# Designing an antibody Fv against an iron-only hydrogenase system regulator

The target is the iron-only hydrogenase system regulator from Clostridia; the sequence shown may be one domain of it. The binder is an antibody Fv, with H: marking its heavy chain and L: its light chain. Residues are numbered straight along each chain, not by an antibody scheme.

Target sequence: MNIYVMGISVEKRSEFGPKVQEILTRHGDRIIARFGIHDAENGSGLITLNVRGEEKFMEELAEELSAIPTVTVKYMSLK

Starting design, heavy then light chain: VH: QVQLVESGGGVVQPGRSLRLSCAASGFTLNKDNMHWVRQTTGKGLEWVAIISARSNDKYYADSVKGRLTISRDNSKNTLYLQMNSLRVEDTALYYCARMVLFPPVFARVFDIWGQGTMVTVSS VL: DIQMTQSPSTLSASVGDRVTITCRASQSIDSAVAWYQQKPGKAPNLLIYKDDELYSGVPSRFSGSGSGTEFTLTISSLQPDDFATYYCQQYSSWVTFGQGTRVEIK

Co-folded model of the target and the binder:
């Protein structure tokens, strides 16, 4: 079991941000920390997570988020 | 052998409806992100809609939002596009396509396409 | 949205020619361009993704390059099977396609 950092960029935050948050809330038992920054000038947002889990879970979460238009996801292990 | 086969296209008047089908074989639709992409001579390829792999979340291009609805029936392994209030500019060859997200990078590319079904909207 | 503009629109070439197709993005993108080949009456086939990575089964005469706003697809020695229309696609900001480049026999 590892700790991961995941970055999520949402270019159309008002339209797609709520769906991103809905997905993250469904996995709330795995999410240790959630930190958001708004870029009001461009209508975008950045969400940074610390996630407890395994590589397969991280891949599945990233794939689910990446199916949302304008959402970009990257993650890495902090071992 | 993985295959997608579209059907249900035709010639219709503006304002009418059509329902497109896309039958999949060799893989299970509900495990993949499935899309409709359309093609015209003048504008080439244009993304239309996605239904997500797990949650069945649906998203649409702005040009079709509110008029077209993507869905799938997992028991029939079939993807659908319900097309309402059709306009002349919706005239296109409609493909269903599977999007892959290659794991190290999550590239959004389409590895499997059907042969397409033609929709013509004219008076 | 990121617009992808291809050039040329049509290209006439002979078997054995080196062919280069250009795709220009309306803003800078990083490692997020794919290329497709489409023959008449057929669906598009994926050739290249991540700007320069060949998809499985694609002949090595196809190559991709580019960065920033300009990306190219090169066919080092054109074969009879390569007369087709080629599309670029970006996936940096969702998905958009170029308008296509038709490669014709001279």
């Amino acid at each position: 079991m590892n700790i991961y950092v995941m970055g999520i960029s949402v270019e159309k935050r008002s339209e797609f941000g709520p769906k991103v948050q809905e997905i993250l809330t469904r996995h709330g038992d795995r999410i240790i920390a959630r930190f958001g920054i708004h870029d009001a000038e461009n209508g975008s947002g950045l969400i940074t997570l610390n996630v407890r889990g395994e590589e397969k879970f991280m891949e599945e979460l990233a794939e689910e988020l990446s199916a949302i238009p304008t959402v970009t996801v990257k993650y890495m292990s902090l071992k | 052998q993985v295959q997608l086969v579209e059907s249900g296209g035709g010639v219709v008047q503006p304002g009418r409806s059509l329902r497109l089908s896309c039958a999949a074989s060799g893989f299970t639709l509900n495990k993949d992100n499935m899309h409709w992409v359309r093609q015209t001579t003048g504008k080439g390829l244009e993304w239309v809609a996605i239904i997500s792999a797990r949650s069945n979340d649906k998203y649409y291009a702005d040009s079709v939002k509110g008029r077209l609805t993507i869905s799938r029936d997992n028991s029939k392994n079939t993807l659908y596009l319900q097309m309402n209030s059709l306009r002349v500019e919706d005239t296109a060859l409609y493909y269903c396509a599977r999007m892959v997200l290659f794991p190290p990078v999550f590239a959004r590319v389409f590895d499997i396409w059907g042969q397409g079904t033609m929709v013509t909207v004219s008076s | 949205d990121i617009q992808m503009t291809q050039s040329p629109s049509t290209l006439s070439a002979s078997v054995g020619d080196r062919v280069t197709i250009t795709c220009r993005a309306s803003q800078s993108i990083d490692s997020a361009v794919a290329w497709y080949q489409q023959k008449p009456g057929k669906a598009p086939n994926l050739l290249i993704y991540k700007d320069d990575e060949l998809y499985s089964g694609v002949p090595s005469r196809f190559s991709g390059s580019g960065s920033g706003t300009e990306f190219t697809l090169t066919i080092s020695s054109l074969q009879p099977d390569d007369f087709a229309t080629y599309y670029c696609q970006q996936y940096s900001s969702w998905v958009t396609f170029g308008q296509g480049t038709r490669v014709e026999i001279k």

The site combines helix residues (E15, F16, K19, R26, E59, A62, E63, S66, A67), strand residues (S9, E11, V71, T72, V73, Y75) and loop residues (K12, I68, P69, T70). It offers a small nonpolar patch around A67, I68 and P69, ringed by charges of both signs and by exposed backbone.

In the starting design, H:Y59 covers target F16, I68 and P69, while H:D57 pairs with K19 and H:K65 with E15. H:L101 and H:F106 lean on the helix around E63, H:R108 bonds to target backbone, and L:S93 and L:W94 supply the light chain's contacts. Every structure and every binding outcome here is a computer prediction, not a measurement.

Each mutant is made from the best design so far and compared with it.

## H:Y59→K/L:S93→K

Problem: H:Y59 packs against target F16, I68 and P69, and L:S93 hydrogen-bonds to target E11. What happens when both become lysine?

Solution: The mutant is predicted to impair binding severely, so the starting design remains the best design so far. The model places neither lysine reliably, so no new contacts can be read. A likely factor is that a charged, flexible chain replaces an aromatic ring over a nonpolar patch, though the two mutations are not separated.

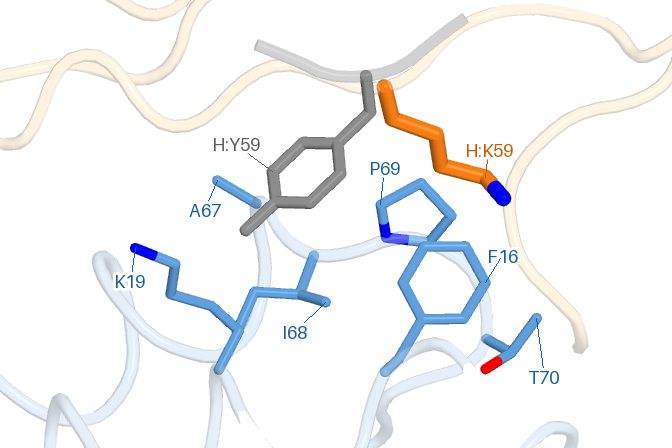
Close-up of H:Y59→K laid onto the earlier design's pose, old side chain gray, new one orange, and target F16, K19, A67, I68, P69 and T70 blue. In every panel, a dashed line is a polar contact in that particular model; a bond that most other predictions lack is treated as absent in the text.

## H:I50→M/H:S55→L

Problem: H:I50 packs against target A67, while H:S55 only grazes R26 and E64. Do two different nonpolar side chains change anything?

Solution: Predicted affinity is about the same, and the best design so far is kept. H:M50 makes only slight contact with A67, whereas H:L55 now packs against I23 and E64. The lost and gained packing may roughly cancel.

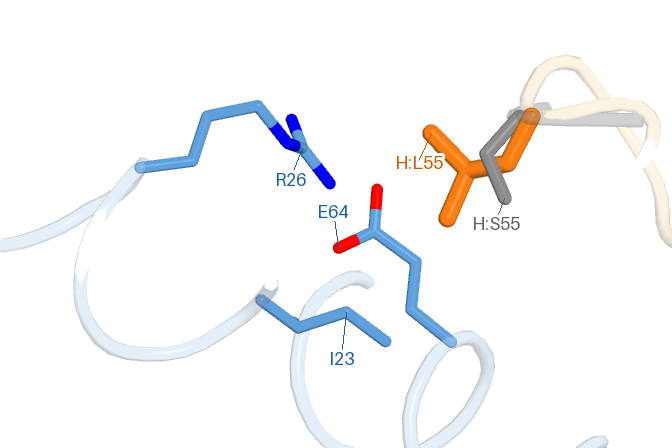
Close-up of H:S55→L with target I23, R26 and E64.

## H:I50→R/H:D57→M

Problem: H:I50 sits on target A67, and H:D57 both packs against K19 and forms a salt bridge with it. Can arginine and methionine take over?

Solution: Predicted affinity is much lower, and the mutant is set aside. Neither new side chain has a dependable modelled position. Methionine carries no charge and cannot pair with K19, which probably contributes, as may placing a charge at the nonpolar position 50.

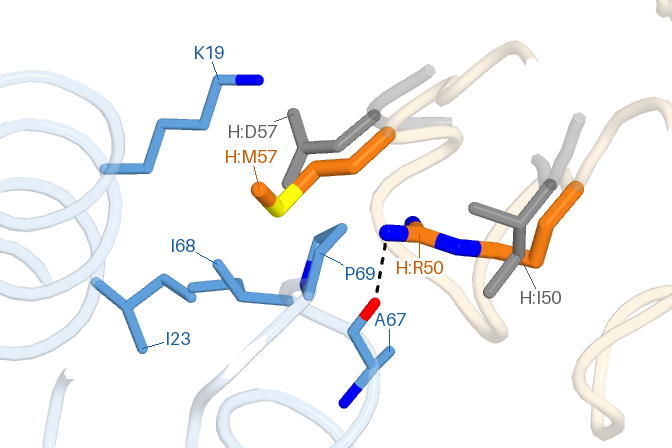
Close-up of H:D57→M and H:I50→R with target K19, I23, A67, I68 and P69.

## H:N33→T/H:Y59→K

Problem: H:N33 has only slight contact with target A67, and H:Y59 still covers F16, I68 and P69. How does the design respond to threonine at 33 with lysine at 59?

Solution: Binding is predicted to be strongly impaired, leaving the best design so far in place. Again the model offers no trustworthy placement for either residue. Loss of the aromatic ring at 59 is a plausible cause, but threonine's share is unknown.

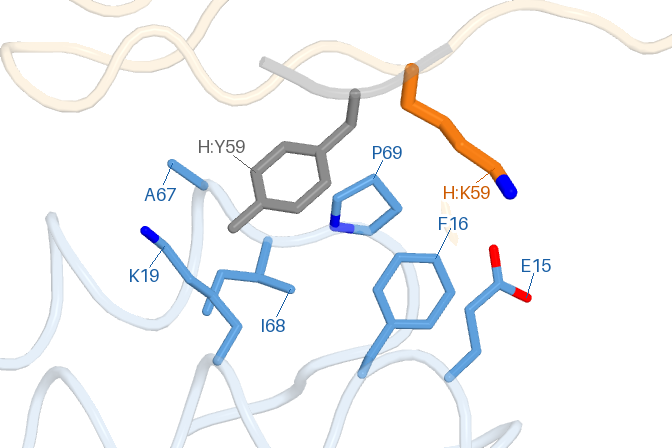
Close-up of H:Y59→K with target E15, F16, K19, A67, I68 and P69.

## H:S55→R/H:Y59→V

Problem: H:S55 lightly touches target R26 and E64; H:Y59 packs against F16, I68 and P69. Can a new charge at 55 accompany a smaller nonpolar residue at 59?

Solution: This mutant is predicted to impair binding, and it is not carried forward. H:R55 forms salt bridges with E22 and E64 but lies near the like-charged R26. H:V59 keeps F16 and P69 and loses I68, perhaps because valine is too small to cover the whole patch.

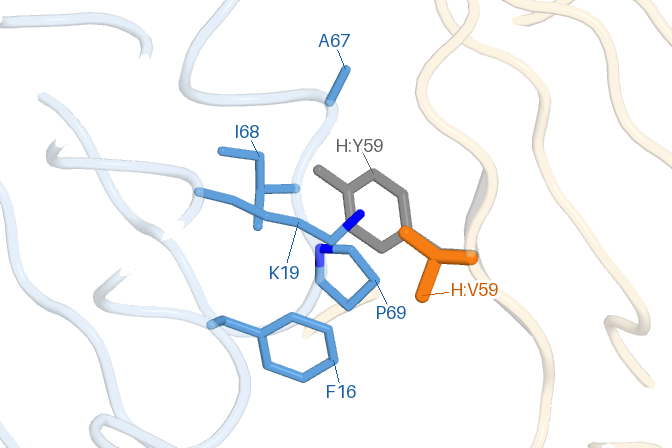
Close-up of H:Y59→V with target F16, K19, A67, I68 and P69.

## H:R54→D/H:L101→V

Problem: H:R54 loosely touches target E60 and E64, and H:L101 packs against E63 and S66. What follows from reversing one charge and trimming the other side chain?

Solution: Predicted affinity is lower, so the best design so far does not change. H:D54 has no lasting contact, and H:V101 keeps S66 but not E63. H:F106 also leaves E63, although H:R108 now packs against S66 and L:D30 pairs with K74. An acidic residue near target glutamates and a shorter chain at 101 both look unhelpful.

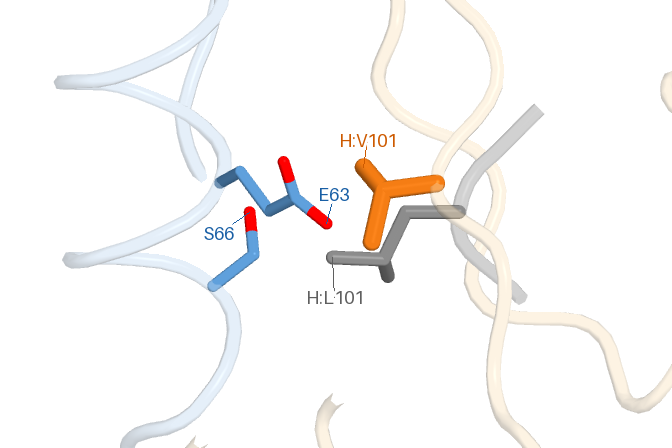
Close-up of H:L101→V with target E63 and S66.

## H:R108→H/L:S93→Y

Problem: The side chain of H:R108 hydrogen-bonds to the backbone of target S66 and V71, and L:S93 bonds to E11. Can histidine and tyrosine serve instead?

Solution: The mutant is predicted to bind about as well as the best design so far, which is retained. H:H108 keeps the S66 backbone bond and packs there, while L:Y93 packs against E11, K12 and T70. H:N33 gains hydrogen bonds to E63, but H:L101, H:F106 and L:W94 each lose a contact. Gains and losses may balance.

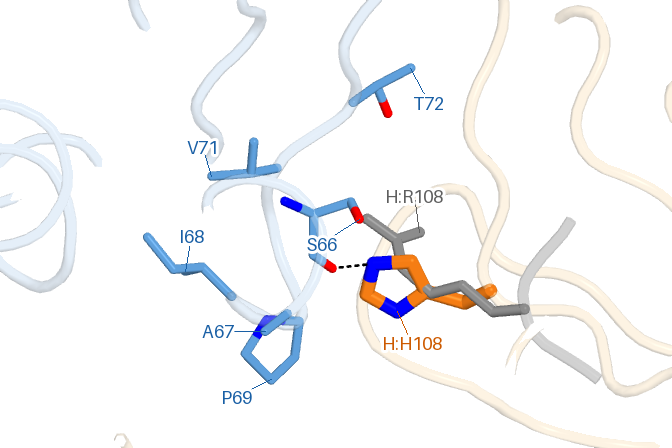
Close-up of H:R108→H with target S66, A67, I68, P69, V71 and T72.

## H:P104→G/L:W94→V

Problem: H:P104 has no lasting target contact, whereas L:W94 packs against target A67, I68 and P69. What does the design do with two smaller residues here?

Solution: Binding is predicted to improve, and this mutant becomes the best design so far. H:G104 brushes Y75; L:V94 packs against P69 and shares a backbone-to-backbone hydrogen bond with it. H:N33 now bonds to the backbone of E63 and H:W47 packs against P69, while H:L101 loses S66 and H:F106 loses E63. The smaller side chains may let neighbors settle closer, but neither mutation can be credited alone.

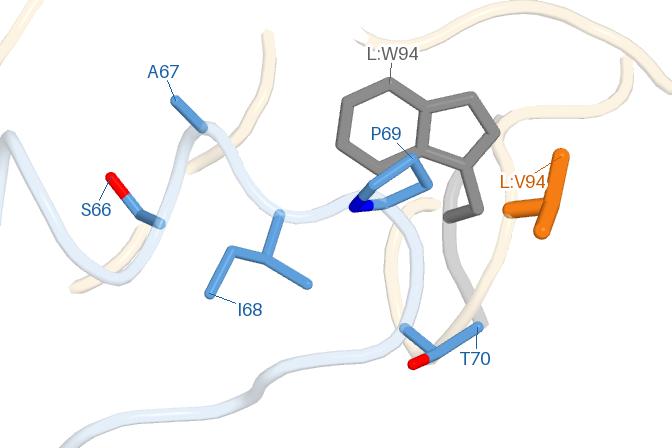
Close-up of L:W94→V with target S66, A67, I68, P69 and T70.

## H:Y59→V/H:M99→Y

Problem: With H:G104 and L:V94 in place, H:Y59 packs against target K19, A67, I68 and P69, and H:M99 just reaches S66. Can an aromatic ring at 99 go with valine at 59?

Solution: Predicted affinity is far lower, and the mutant is dropped. H:Y99 does pack against S66, but H:V59 retains only P69, and H:R108 loses its bond to the I68 backbone. The small valine probably leaves much of the patch uncovered.

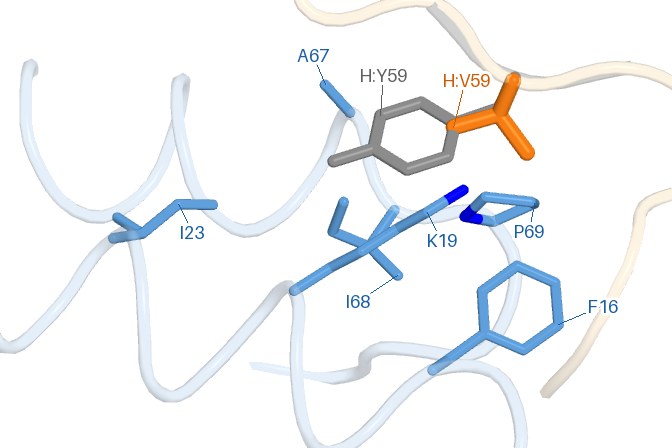
Close-up of H:Y59→V with target F16, K19, I23, A67, I68 and P69.

## H:D57→R/L:S93→T

Problem: H:D57 pairs with target K19 and R26 but lies near the like-charged E64; L:S93 hydrogen-bonds to E11. What if the charge at 57 is reversed and serine becomes threonine?

Solution: The mutant is predicted to impair binding by a large margin, so the best design so far stands. H:R57 pairs with E22 and E64 and packs against I23, yet now sits near R26. L:T93 packs against E11 without the hydrogen bond. The new salt bridges apparently do not repay the loss of those to K19 and R26.

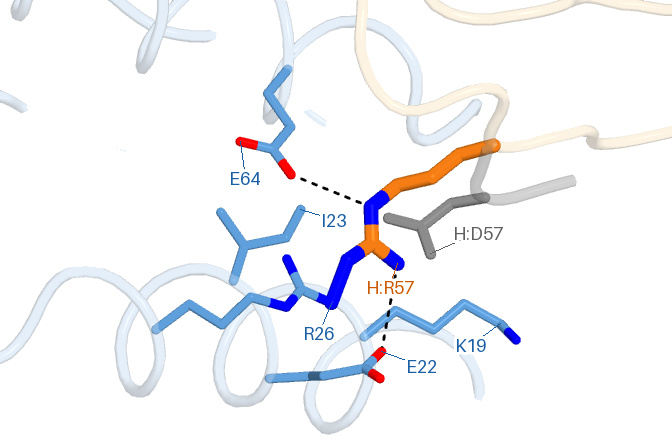
Close-up of H:D57→R with target K19, E22, I23, R26 and E64.

## H:N33→H/L:S92→R

Problem: The side chain of H:N33 bonds to the backbone of target E63 and packs there, while the backbone of L:S92 bonds to T72. Can larger, more basic side chains do more?

Solution: Predicted affinity is higher, and this mutant is the new best design so far. H:H33 keeps its E63 contacts and adds A67 and a hydrogen bond to S66. L:R92 hydrogen-bonds to S9 and T72 and forms a salt bridge with E11. H:F106 gains V73, though L:V94 no longer packs against P69. Arginine's charge suits E11, but the pair is only tested together.

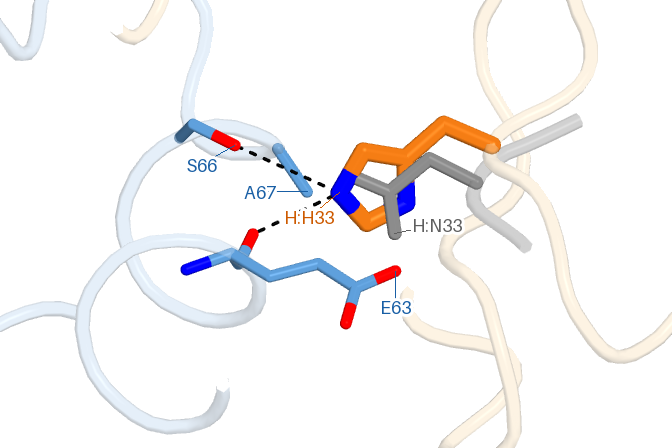
Close-up of H:N33→H with target E63, S66 and A67.

## H:F106→M/H:R108→K

Problem: H:F106 packs against target A62, E63, V73 and Y75. H:R108 bonds to the backbone of S66, I68, P69 and V71 and packs against P69. Are methionine and lysine adequate stand-ins?

Solution: Binding is predicted to stay about level, and the best design so far is kept. H:M106 holds only A62 and E63, but H:K108 preserves all four backbone partners and packs against S66. L:V94 regains P69 as H:Y59 loses K19. Lysine, also long and positively charged, seems able to do arginine's work.

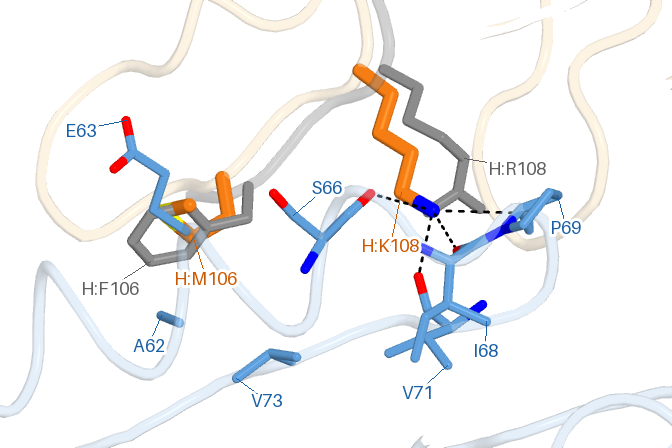
Close-up of H:R108→K and H:F106→M with target A62, E63, S66, I68, P69, V71 and V73.

## L:S93→K/L:V94→L

Problem: L:S93 packs against target E11, and L:V94 shares a backbone-to-backbone hydrogen bond with P69. Do longer side chains extend this edge?

Solution: The mutant is predicted to bind much more weakly and is rejected. Yet L:K93 still packs against E11, and L:L94 keeps its bond while packing against P69 and T70. The contacts do not explain the drop.

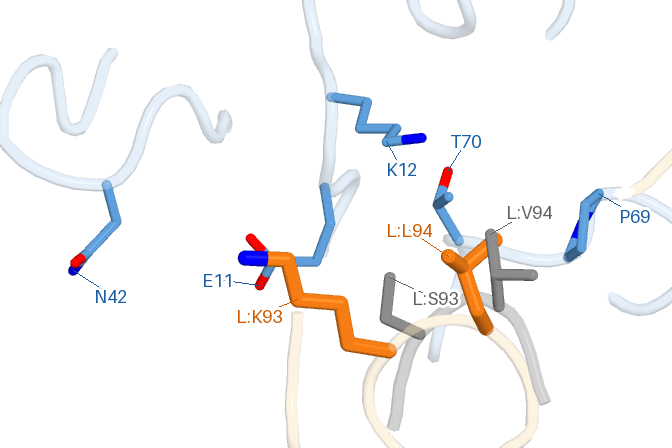
Close-up of L:V94→L and L:S93→K with target E11, K12, N42, P69 and T70.

## H:R108→W/L:D30→Y

Problem: H:R108 holds the backbone of target S66, I68, P69 and V71, whereas L:D30 has no steady contact. Can two aromatic residues improve on this?

Solution: Predicted affinity is lower, and the best design so far remains. H:W108 packs against A67, I68 and P69 but keeps only the S66 backbone bond. L:Y30 still finds no steady partner, and H:W47 and L:V94 both lose contacts with P69. Added packing seems not to offset the missing hydrogen bonds.

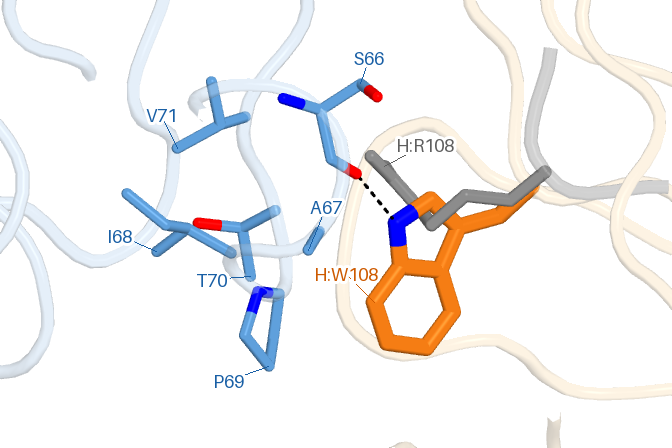
Close-up of H:R108→W with target S66, A67, I68, P69, T70 and V71.

## L:R92→L/L:S93→G

Problem: L:R92 hydrogen-bonds to target S9 and T72 and pairs with E11, against which L:S93 packs. What remains if these become leucine and glycine?

Solution: The mutant is predicted to impair binding and goes no further. L:L92 merely packs against E11, and L:G93 brushes E11, P69 and T70. H:Y59 loses F16, and L:V94 loses its P69 bond. Uncharged leucine cannot replace arginine's salt bridge, a likely part of the cost.

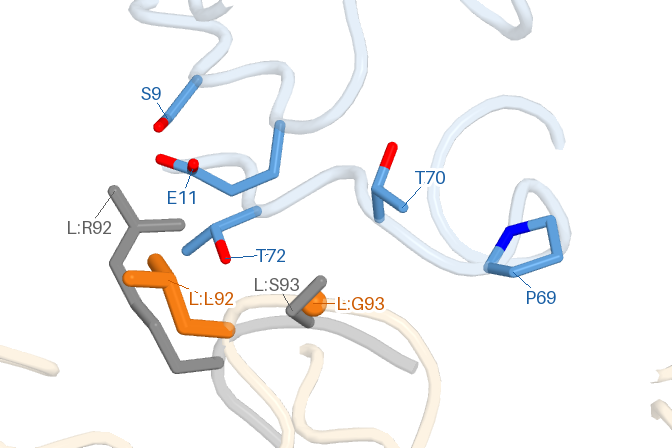
Close-up of L:R92→L and L:S93→G with target S9, E11, P69, T70 and T72.

## H:K31→H/H:I50→Y

Problem: H:K31 slightly touches target E63, and H:I50 packs against A67. Does a larger ring at 50 cover more, with histidine at 31?

Solution: Predicted affinity falls sharply, so the best design so far is unchanged. H:Y50 packs against A67 and P69, and H:H31 touches nothing steadily. H:H33 trades its E63 backbone bond for one to that residue's side chain; H:M99 gains A67, but H:W47 loses P69 and H:Y59 loses A67. Tyrosine's bulk may displace its neighbors.

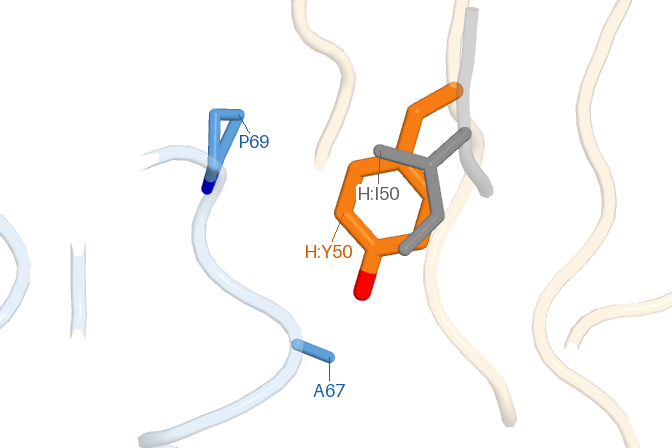
Close-up of H:I50→Y with target A67 and P69.

## H:A53→K/H:R108→D

Problem: H:A53 barely reaches target E63, and H:R108 holds four backbone positions from S66 to V71. Can a new positive charge at 53 accompany a negative one at 108?

Solution: A large loss of binding is predicted, and the mutant is discarded. H:K53 gains a salt bridge with E63, but H:D108 only grazes S66. H:F106 loses V73 and L:V94 its P69 bond. Aspartate is shorter and oppositely charged, so it probably cannot replace arginine's network.

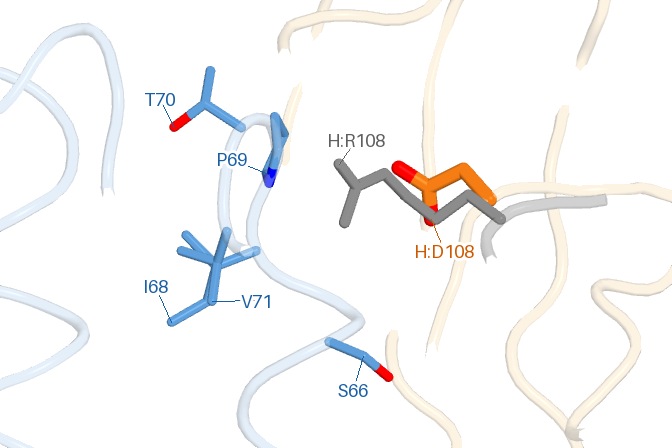
Close-up of H:R108→D with target S66, I68, P69, T70 and V71.

## H:Y59→F/H:R108→L

Problem: H:Y59 packs against target F16, K19, A67, I68 and P69, and H:R108 bonds to the backbone from S66 to V71. What if both lose their polar groups?

Solution: The mutant is predicted to impair binding, and the best design so far is kept. H:F59 retains every packing partner, but H:L108 only skims P69. Leucine's side chain cannot hydrogen-bond, which likely matters; any cost of losing tyrosine's hydroxyl is not isolated.

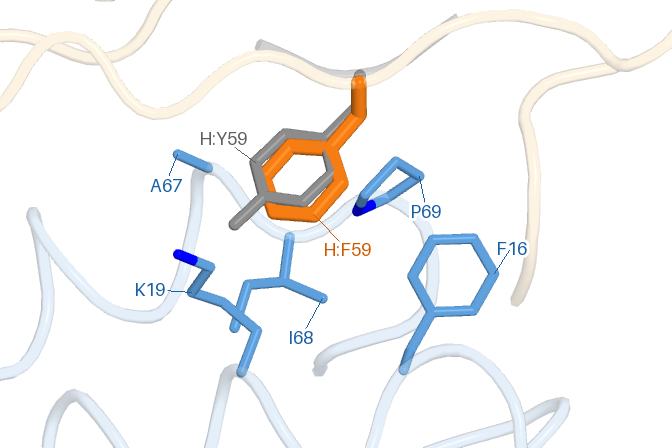
Close-up of H:Y59→F with target F16, K19, A67, I68 and P69.

## The final design

The overall best carries H:N33→H, H:P104→G, L:S92→R and L:W94→V. It is predicted to bind far better than the starting design, with moderate confidence in its modelled interface.

Final design, heavy then light chain: VH: QVQLVESGGGVVQPGRSLRLSCAASGFTLNKDHMHWVRQTTGKGLEWVAIISARSNDKYYADSVKGRLTISRDNSKNTLYLQMNSLRVEDTALYYCARMVLFPGVFARVFDIWGQGTMVTVSS VL: DIQMTQSPSTLSASVGDRVTITCRASQSIDSAVAWYQQKPGKAPNLLIYKDDELYSGVPSRFSGSGSGTEFTLTISSLQPDDFATYYCQQYRSVVTFGQGTRVEIK

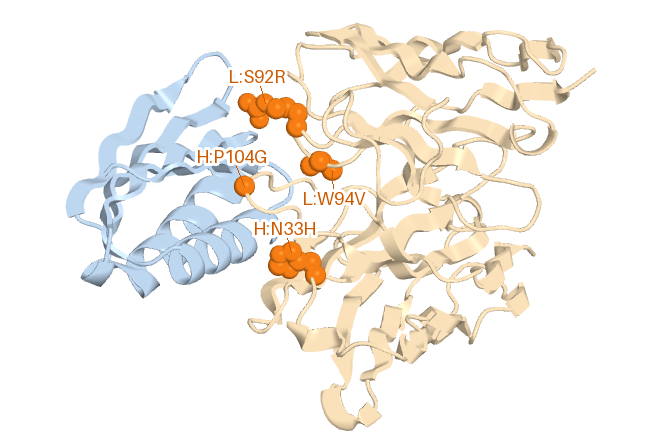
The whole final complex, target pale blue and binder pale orange, with the side chains that differ from the start as orange spheres.

## What this target wants from a binder

The predictions favor a broad aromatic residue at H:59 over F16, K19, A67, I68 and P69. Lysine and valine there always accompany losses; phenylalanine keeps the packing, but its own effect is unresolved. At H:50, a modest nonpolar side chain fits A67, while arginine and tyrosine appear only in much weaker mutants.

At H:108, they favor a side chain that hydrogen-bonds to the exposed backbone: arginine, lysine and histidine are tolerated, whereas tryptophan, leucine and aspartate accompany losses. At H:57, an acidic residue facing K19 looks valuable, since both replacements come with large losses. Each of these mutations has a partner, so the doubt remains.

Histidine at H:33 and arginine at L:92 are favored as a pair, reaching E63, S66 and A67 on one side and S9, E11 and T72 on the other. Valine at L:94 arrives with glycine at H:104, so that gain is shared too. L:93 is best left as serine: tyrosine is tolerated, but lysine twice accompanies a large loss that its contacts do not explain.

The broader caution is to avoid trading an established contact for a new one. Several mutants gain salt bridges or packing and are still predicted to bind less well.